# Nanobody design against an HTH cro/C1-type domain

The target is an HTH cro/C1-type domain-containing protein from Betaproteobacteria.

Target sequence: MYTPLKQARIRRGQTLADVAQAVETDDSTISRIENRKQSASPELAEKLARHFGNAVTEIEIIYPERFMQSEKA

Starting nanobody, numbered sequentially along the chain: QVQLVESGGGLVQAGGSLTLSCVASGRTSSLDFMGWFRQAPGKEREFVAAINLKTGSTNYADSVKGRFTISRDDAKNTVYLQMNSLKPEETAVYYCAAVDLKELDEEYDPYQYWGQGTQVTVSS

In silico complex, binder last:
């Protein structure tokens, strides 16, 4: 199951580089966050949510596991 | 291999409505997302709306929320974009696109399949 952030990026047709540039970080940081290998800081989560126009929210970015376990519901 | 064909474009007055259709053919059961993008002359292609074909979940650009609705008919392998309250600045070629997550290359555009586009012209 992909995280809400990864799904939002993919649905909007953006590469890791596109997102990284928009929030002023590197591609590998976006990759690690969207794949749950690194936690997003509150500041980065806010920038990401704003970049996506709240198609993915700060809470979904910071706590992705809360939104991945209800796939069947 | 997936082919996408858009239809429903045309000329409409500002404030009017149009419904775009995108028919998918080929190995469509593997698709995870379908969506709509648009490109006005001299501008970058921009996201409009997408639907998760497995869950039905939808997503919209801020500029179209509340006016546009994406929906699907799984029996026809068709995705629709209902566009209401159209504005002149929404004049563009509208493209249907699709994602197969198993074919995703994260260095490139996630959408692997694209239609040829349908022109929407909104007159003032």
């Amino acid at each position: 199951m992909y995280t809400p952030l990864k799904q939002a990026r993919i649905r909007r047709g953006q590469t890791l580089a596109d997102v990284a540039q928009a929030v002023e970080t590197d591609d590998s940081t976006i990759s690690r966050i969207e794949n749950r290998k690194q936690s997003a800081s509150p500041e980065l989560a806010e920038k990401l949510a704003r970049h996506f126009g709240n198609a993915v929210t700060e809470i979904e970015i910071i706590y992705p596991e809360r939104f991945m376990q209800s796939e069947k519901a | 291999q997936v082919q996408l064909v858009e239809s429903g474009g045309g000329l409409v007055q500002a404030g009017g409505s149009l419904t775009l259709s995108c028919v998918a053919s080929g190995r469509t059961s593997s698709l995870d997302f379908m969506g709509w993008f648009r490109q006005a002359p001299g501008k970058e292609r921009e996201f409009v709306a997408a639907i998760n074909l497995k869950t039905g979940s939808t997503n919209y650009a801020d500029s179209v929320k509340g006016r546009f609705t994406i929906s699907r008919d799984d029996a026809k392998n068709t995705v629709y974009l209902q566009m209401n309250s159209l504005k002149p600045e929404e004049t563009a070629v509208y493209y249907c696109a699709a994602v197969d997550l198993k074919e995703l290359d994260e260095e490139y555009d996630p959408y692997q399949y694209w239609g040829q586009g349908t022109q929407v012209t909104v007159s003032s």

All structures and binding outcomes here are computer predictions, not measurements.

## The nanobody loops around target Ile10 and Arg11

V99W with L104Q is expected to reduce affinity relative to the starting design, which remains the template. Val99 and Leu104 of CDR3 both rest against target Ile10, and the variant has no reliable pose. Tryptophan may be too bulky here, and glutamine too polar for an aliphatic partner.

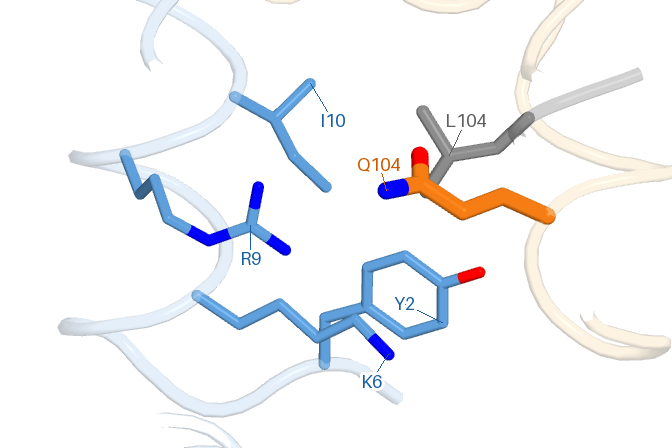
L104Q laid onto the template's pose near target Tyr2, Lys6, Arg9 and Ile10, with the old side chain gray, the new one orange and target residues blue. These views use one predicted model apiece and draw its polar contacts as dashes; the description keeps to bonds found in a majority of the models.

With A50E, S57E and L104F, predicted affinity decreases. In the template, Ala50 of CDR2 lies against target Arg11, Ser57 grazes it, and Leu104 meets target Ile10. Glutamates might seem natural partners for arginine, but the variant cannot be placed with confidence. Either they or the phenylalanine may lack room.

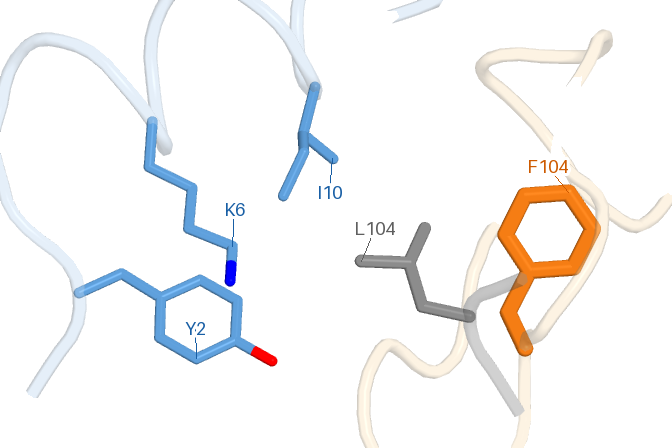
L104F on the template's pose, beside target Tyr2, Lys6 and Ile10.

The modelled interface deteriorates with E106V and Y111L. Glu106 forms a salt bridge with target Lys6, while Tyr111 hydrogen-bonds to the backbone of target Arg11 and packs against Arg11 and Gly13. Neither replacement side chain can make these polar interactions, which may explain why no dependable pose emerges.

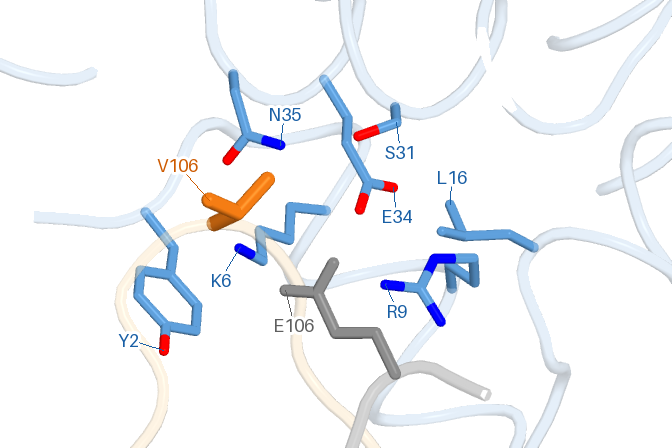
E106V on the template's pose, with target Lys6, Arg9, Leu16 and Glu34 nearby.

Pairing E107T with Y111Q also lowers predicted affinity. Glu107 only brushes target Thr15, so suspicion falls more on Tyr111. Glutamine can form hydrogen bonds but lacks the ring's reach and flat surface. The pose is too uncertain to confirm this.

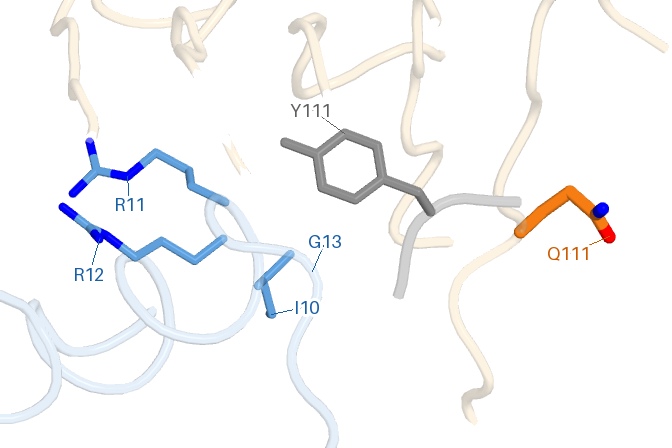
Y111Q on the template's pose, facing target Ile10 through Gly13.

A50R plus L101F is expected to reduce affinity. The small Ala50 sits against target Arg11, and Leu101 against target Tyr2 and Ile10. An arginine at position 50 would bring bulk and like charge next to Arg11, a plausible reason why the variant has no credible placement.

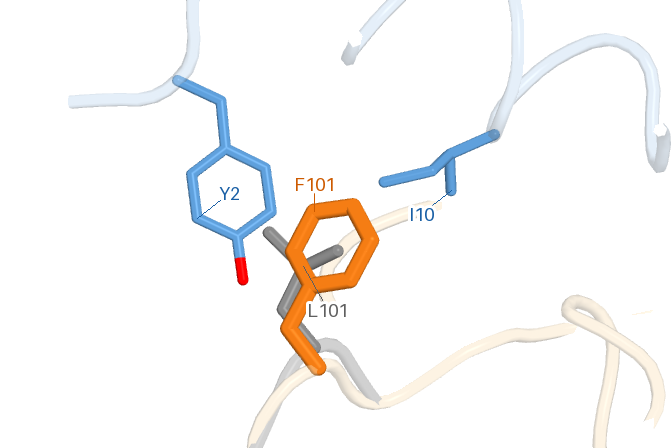
L101F on the template's pose, next to target Tyr2 and Ile10.

Predicted affinity falls for the combination of N59Y, D109T and Y111W. Asn59 of CDR2 hydrogen-bonds to target Arg12, Asp109 lightly touches target Gly13 and Thr15, and Tyr111 bonds to the Arg11 backbone. Larger aromatics may disrupt these hydrogen bonds, though the pose is unresolved. The starting design is still the template.

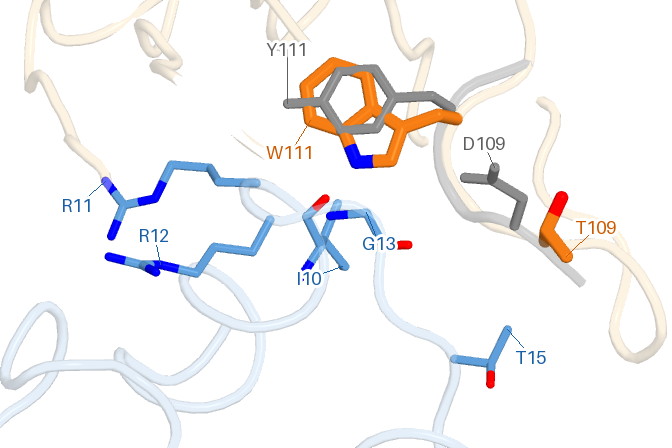
Y111W and D109T on the template's pose, along target Ile10 through Gly13 and Thr15.

## CDR1, CDR2 and the Arg11 side chain

F33Y together with N52D is expected to enhance affinity, and this variant becomes the template. Asn52 only skims target Gln7, whereas Asp52 forms a salt bridge with target Arg11. The unchanged Ser57 gains a hydrogen bond to that arginine too. In CDR1, Tyr33 keeps the phenylalanine's packing on target Ile10 and Arg11 but gives up Gln7. A well-placed carboxylate for Arg11 is the likeliest benefit, although neither mutation is tested alone.

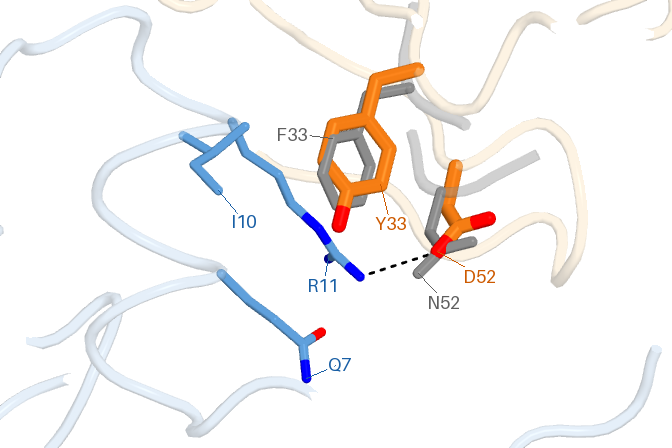
F33Y and N52D with target Gln7, Ile10 and Arg11.

L101S combined with Y111Q sharply decreases predicted affinity. Serine offers little to replace the packing of Leu101 on target Tyr2 and Ile10, and glutamine again removes the ring beside target Arg11 and Gly13. No trustworthy pose remains, perhaps because both patches are weakened at once.

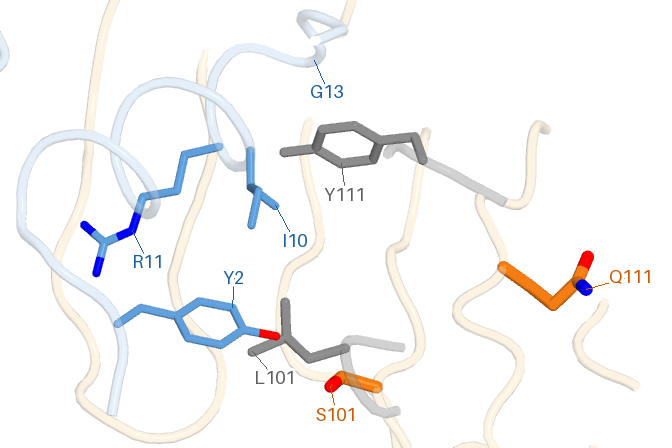
Y111Q and L101S on the template's pose, near target Tyr2, Ile10, Arg11 and Gly13.

With S57Y and Y111H, the modelled interface deteriorates greatly. Both original residues hydrogen-bond to target Arg11, and the variant has no well-defined binding position. Tyrosine would carry its hydroxyl much farther out than Ser57 does, while histidine may fall short of the backbone that Tyr111 reaches.

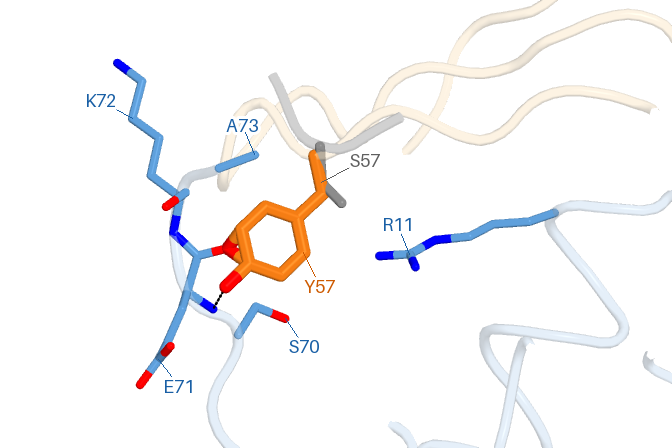
S57Y with target Arg11 and the C-terminal residues Ser70 through Ala73.

Y33A and S57R are expected to reduce affinity substantially. Alanine removes the ring that covers target Ile10 and Arg11, and arginine puts a positive charge in place of a hydrogen-bond partner of Arg11. Either could account for the lack of a reliable pose. The F33Y/N52D design stays as the template.

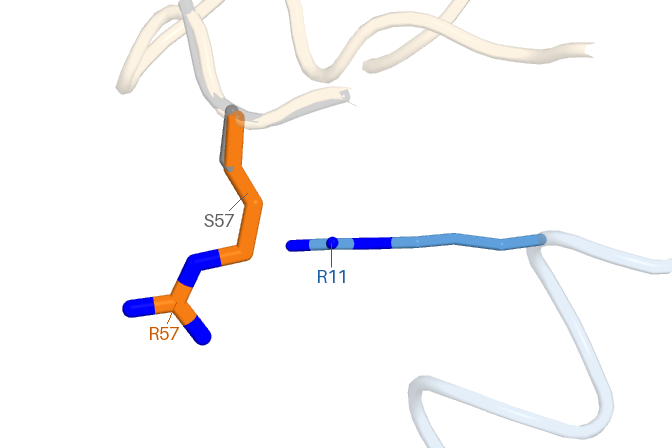
S57R on the template's pose, beside target Arg11.

## CDR3 along the target's Gly13 to Leu16 stretch

Predicted affinity decreases with N59V and P110K. Val59 touches target Arg11 but loses the asparagine's hydrogen bond to Arg12. Pro110 nestles against target Ile10, Gly13 and Gln14, whereas Lys110 makes no lasting contact. The salt bridge from Glu106 to target Lys6 also disappears, which suggests that the proline may help hold CDR3 in shape.

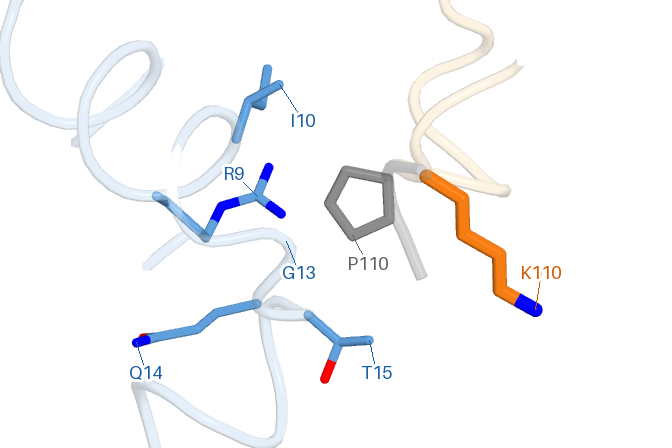
P110K near target Ile10, Gly13, Gln14 and Thr15.

The modelled interface deteriorates when E106D is paired with E107G. Asp106 hydrogen-bonds to target Ser31 in place of the bridge to Lys6, and position 107 has no stable contact before or after. The nanobody shifts, gaining packing from Phe47, Asn59 and Tyr111 on target Gly13, Arg11 and Ile10, respectively. However, Asp52 loses its bridge to target Arg11, and Asn59 and Tyr60 lose their hydrogen bonds to target Arg12. The added packing apparently does not make up for these polar links.

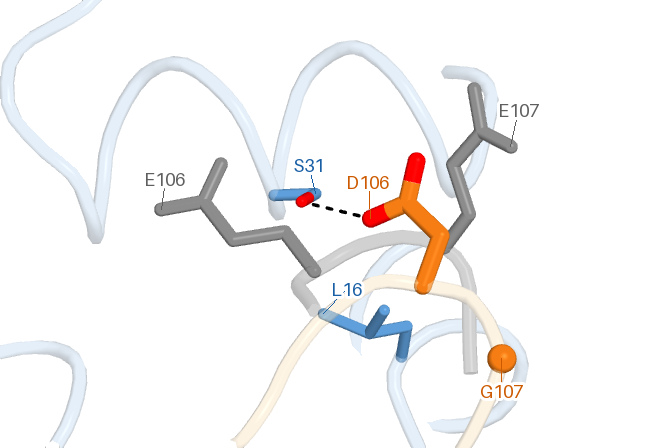
E106D and E107G near target Leu16 and Ser31, with the template laid onto the variant's pose.

Y108E with D109N increases predicted affinity, and both mutations are carried forward. Asp109 only brushes target Gly13 and Thr15, but Asn109 hydrogen-bonds to the Gly13 backbone. An amide can donate a hydrogen to a backbone carbonyl, which a carboxylate cannot, so this may be the source of the gain. Position 108 stays in marginal contact with Thr15, and its share is unknown.

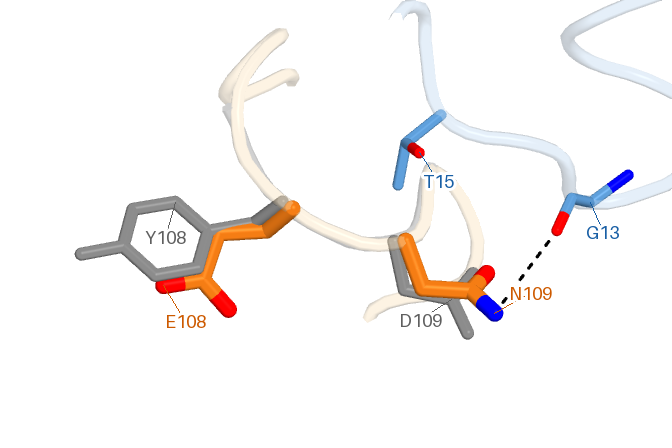
D109N and Y108E alongside target Gly13 and Thr15.

S30I, E103L and E106D together are expected to enhance affinity, giving a new template. Nanobody positions 30 and 103 have no persistent target contact before or after. Asp106 trades the bridge to target Lys6 for one to Arg9, packs against target Arg9 and Leu16, and makes a backbone-to-backbone hydrogen bond with Leu16. It remains near the like-charged target Glu34.

The shorter side chain may let the loop lie closer to the target. Since E106D also appears in the less favorable variant with E107G, any benefit seems to depend on the surrounding residues.

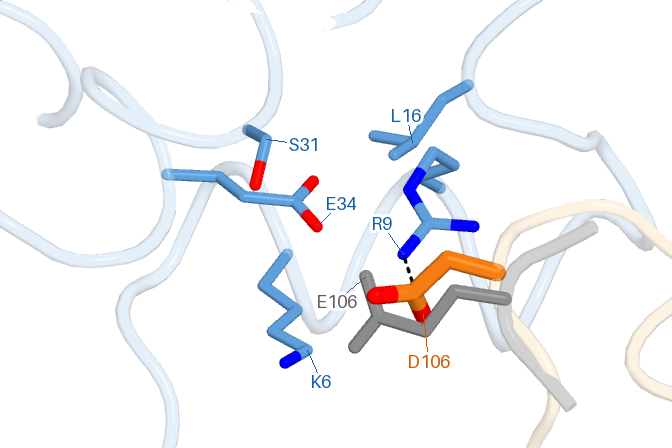
E106D among target Lys6, Arg9, Leu16, Ser31 and Glu34.

## CDR3 packing on target Tyr2, Ile10 and Gly13

L101R with Y111F causes a large drop in predicted affinity. Arginine brings charge to the spot where Leu101 packs on target Tyr2 and Ile10. Phenylalanine keeps the ring of Tyr111 but lacks the hydroxyl that presumably bonds to the target Arg11 backbone. The pose is uncertain, and the two effects cannot be separated.

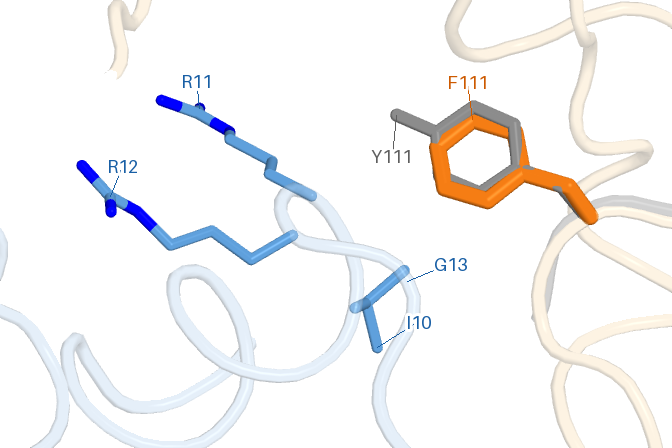
Y111F on the template's pose, facing target Ile10 through Gly13.

The modelled interface deteriorates markedly with L101F, L104Y and Y111L. The nanobody adopts a different pose, in which Phe101 packs on target Tyr2, Gln7, Ile10 and Arg11 and forms a backbone-to-backbone hydrogen bond with Tyr2. Tyr104 merely grazes target Met1 and Tyr2, losing the leucine's packing on Tyr2 and Ile10. Leu111 only skims Tyr2 and Ile10, and the bond to the Arg11 backbone is gone. Richer contacts at one position evidently cannot offset the losses elsewhere.

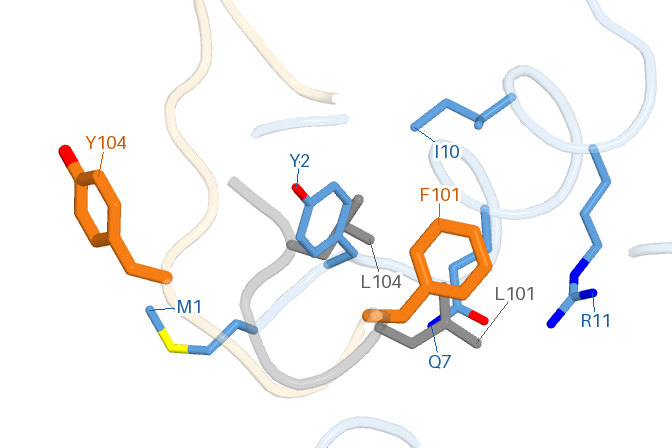
L101F and L104Y near target Tyr2, Gln7, Ile10 and Arg11, with the template laid onto the variant's pose.

For E107K with P110I, predicted affinity decreases steeply. Glu107 sits near the like-charged target Asp27, but Lys107 forms no bridge to it and only brushes target Thr15. Ile110 keeps the proline's contacts with target Ile10, Gly13 and Gln14 and adds Thr15. These contacts do not explain the decline, though the loss of proline's backbone constraint may contribute.

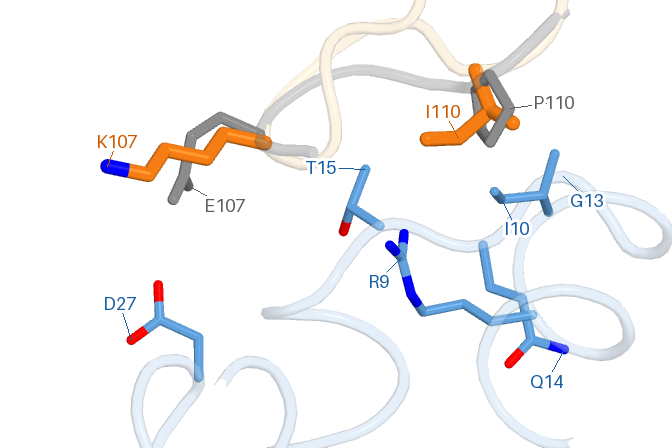
P110I and E107K near target Ile10, Gly13, Gln14, Thr15 and Asp27.

## The complete interface

The best design carries S30I, F33Y, N52D, E103L, E106D, Y108E and D109N. Its predicted affinity is far higher than that of the starting nanobody, and its interface is modelled with moderate confidence.

Final sequence: QVQLVESGGGLVQAGGSLTLSCVASGRTSILDYMGWFRQAPGKEREFVAAIDLKTGSTNYADSVKGRFTISRDDAKNTVYLQMNSLKPEETAVYYCAAVDLKLLDDEENPYQYWGQGTQVTVSS

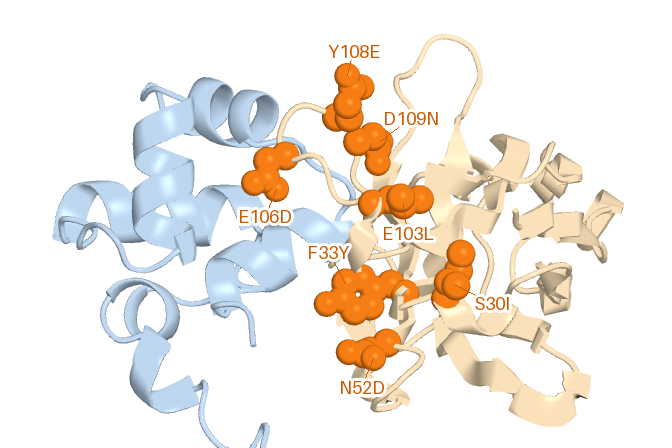
The whole final complex, with the target pale blue, the nanobody pale orange and the side chains that differ from the start as orange spheres.

## What the target wants from a binder

The predictions favor a binder centered on the helical target residues Arg9 to Arg12 and the loop that follows. Because every variant combines mutations, the preferences at single positions are inferences.

Target Ile10 suits a nonpolar cover, supplied by Tyr33, Leu101, Leu104 and Pro110, with the leucines also meeting target Tyr2. Framework Phe37 and Phe47 extend the packing to target Gly13 and Arg12, respectively.

The target's arginines favor short, well-placed polar partners: Asp52 for Arg11, Asn59 and the Tyr60 backbone for Arg12, and, in the final loop context, Asp106 for Arg9. The target's backbone offers further hydrogen bonds, to Tyr111 at Arg11 and to Asp106 at Leu16. Asn109 bonds to the Gly13 backbone when introduced, although that bond is not among the final design's main contacts.

The predictions argue against replacing Tyr111 or Pro110, since every variant that does so fares worse. They also disfavor large or charged residues at nanobody positions 50 and 57, polar or aromatic replacements for Leu101 and Leu104, and extra packing that comes at the cost of the polar links to target Arg11 and Arg12.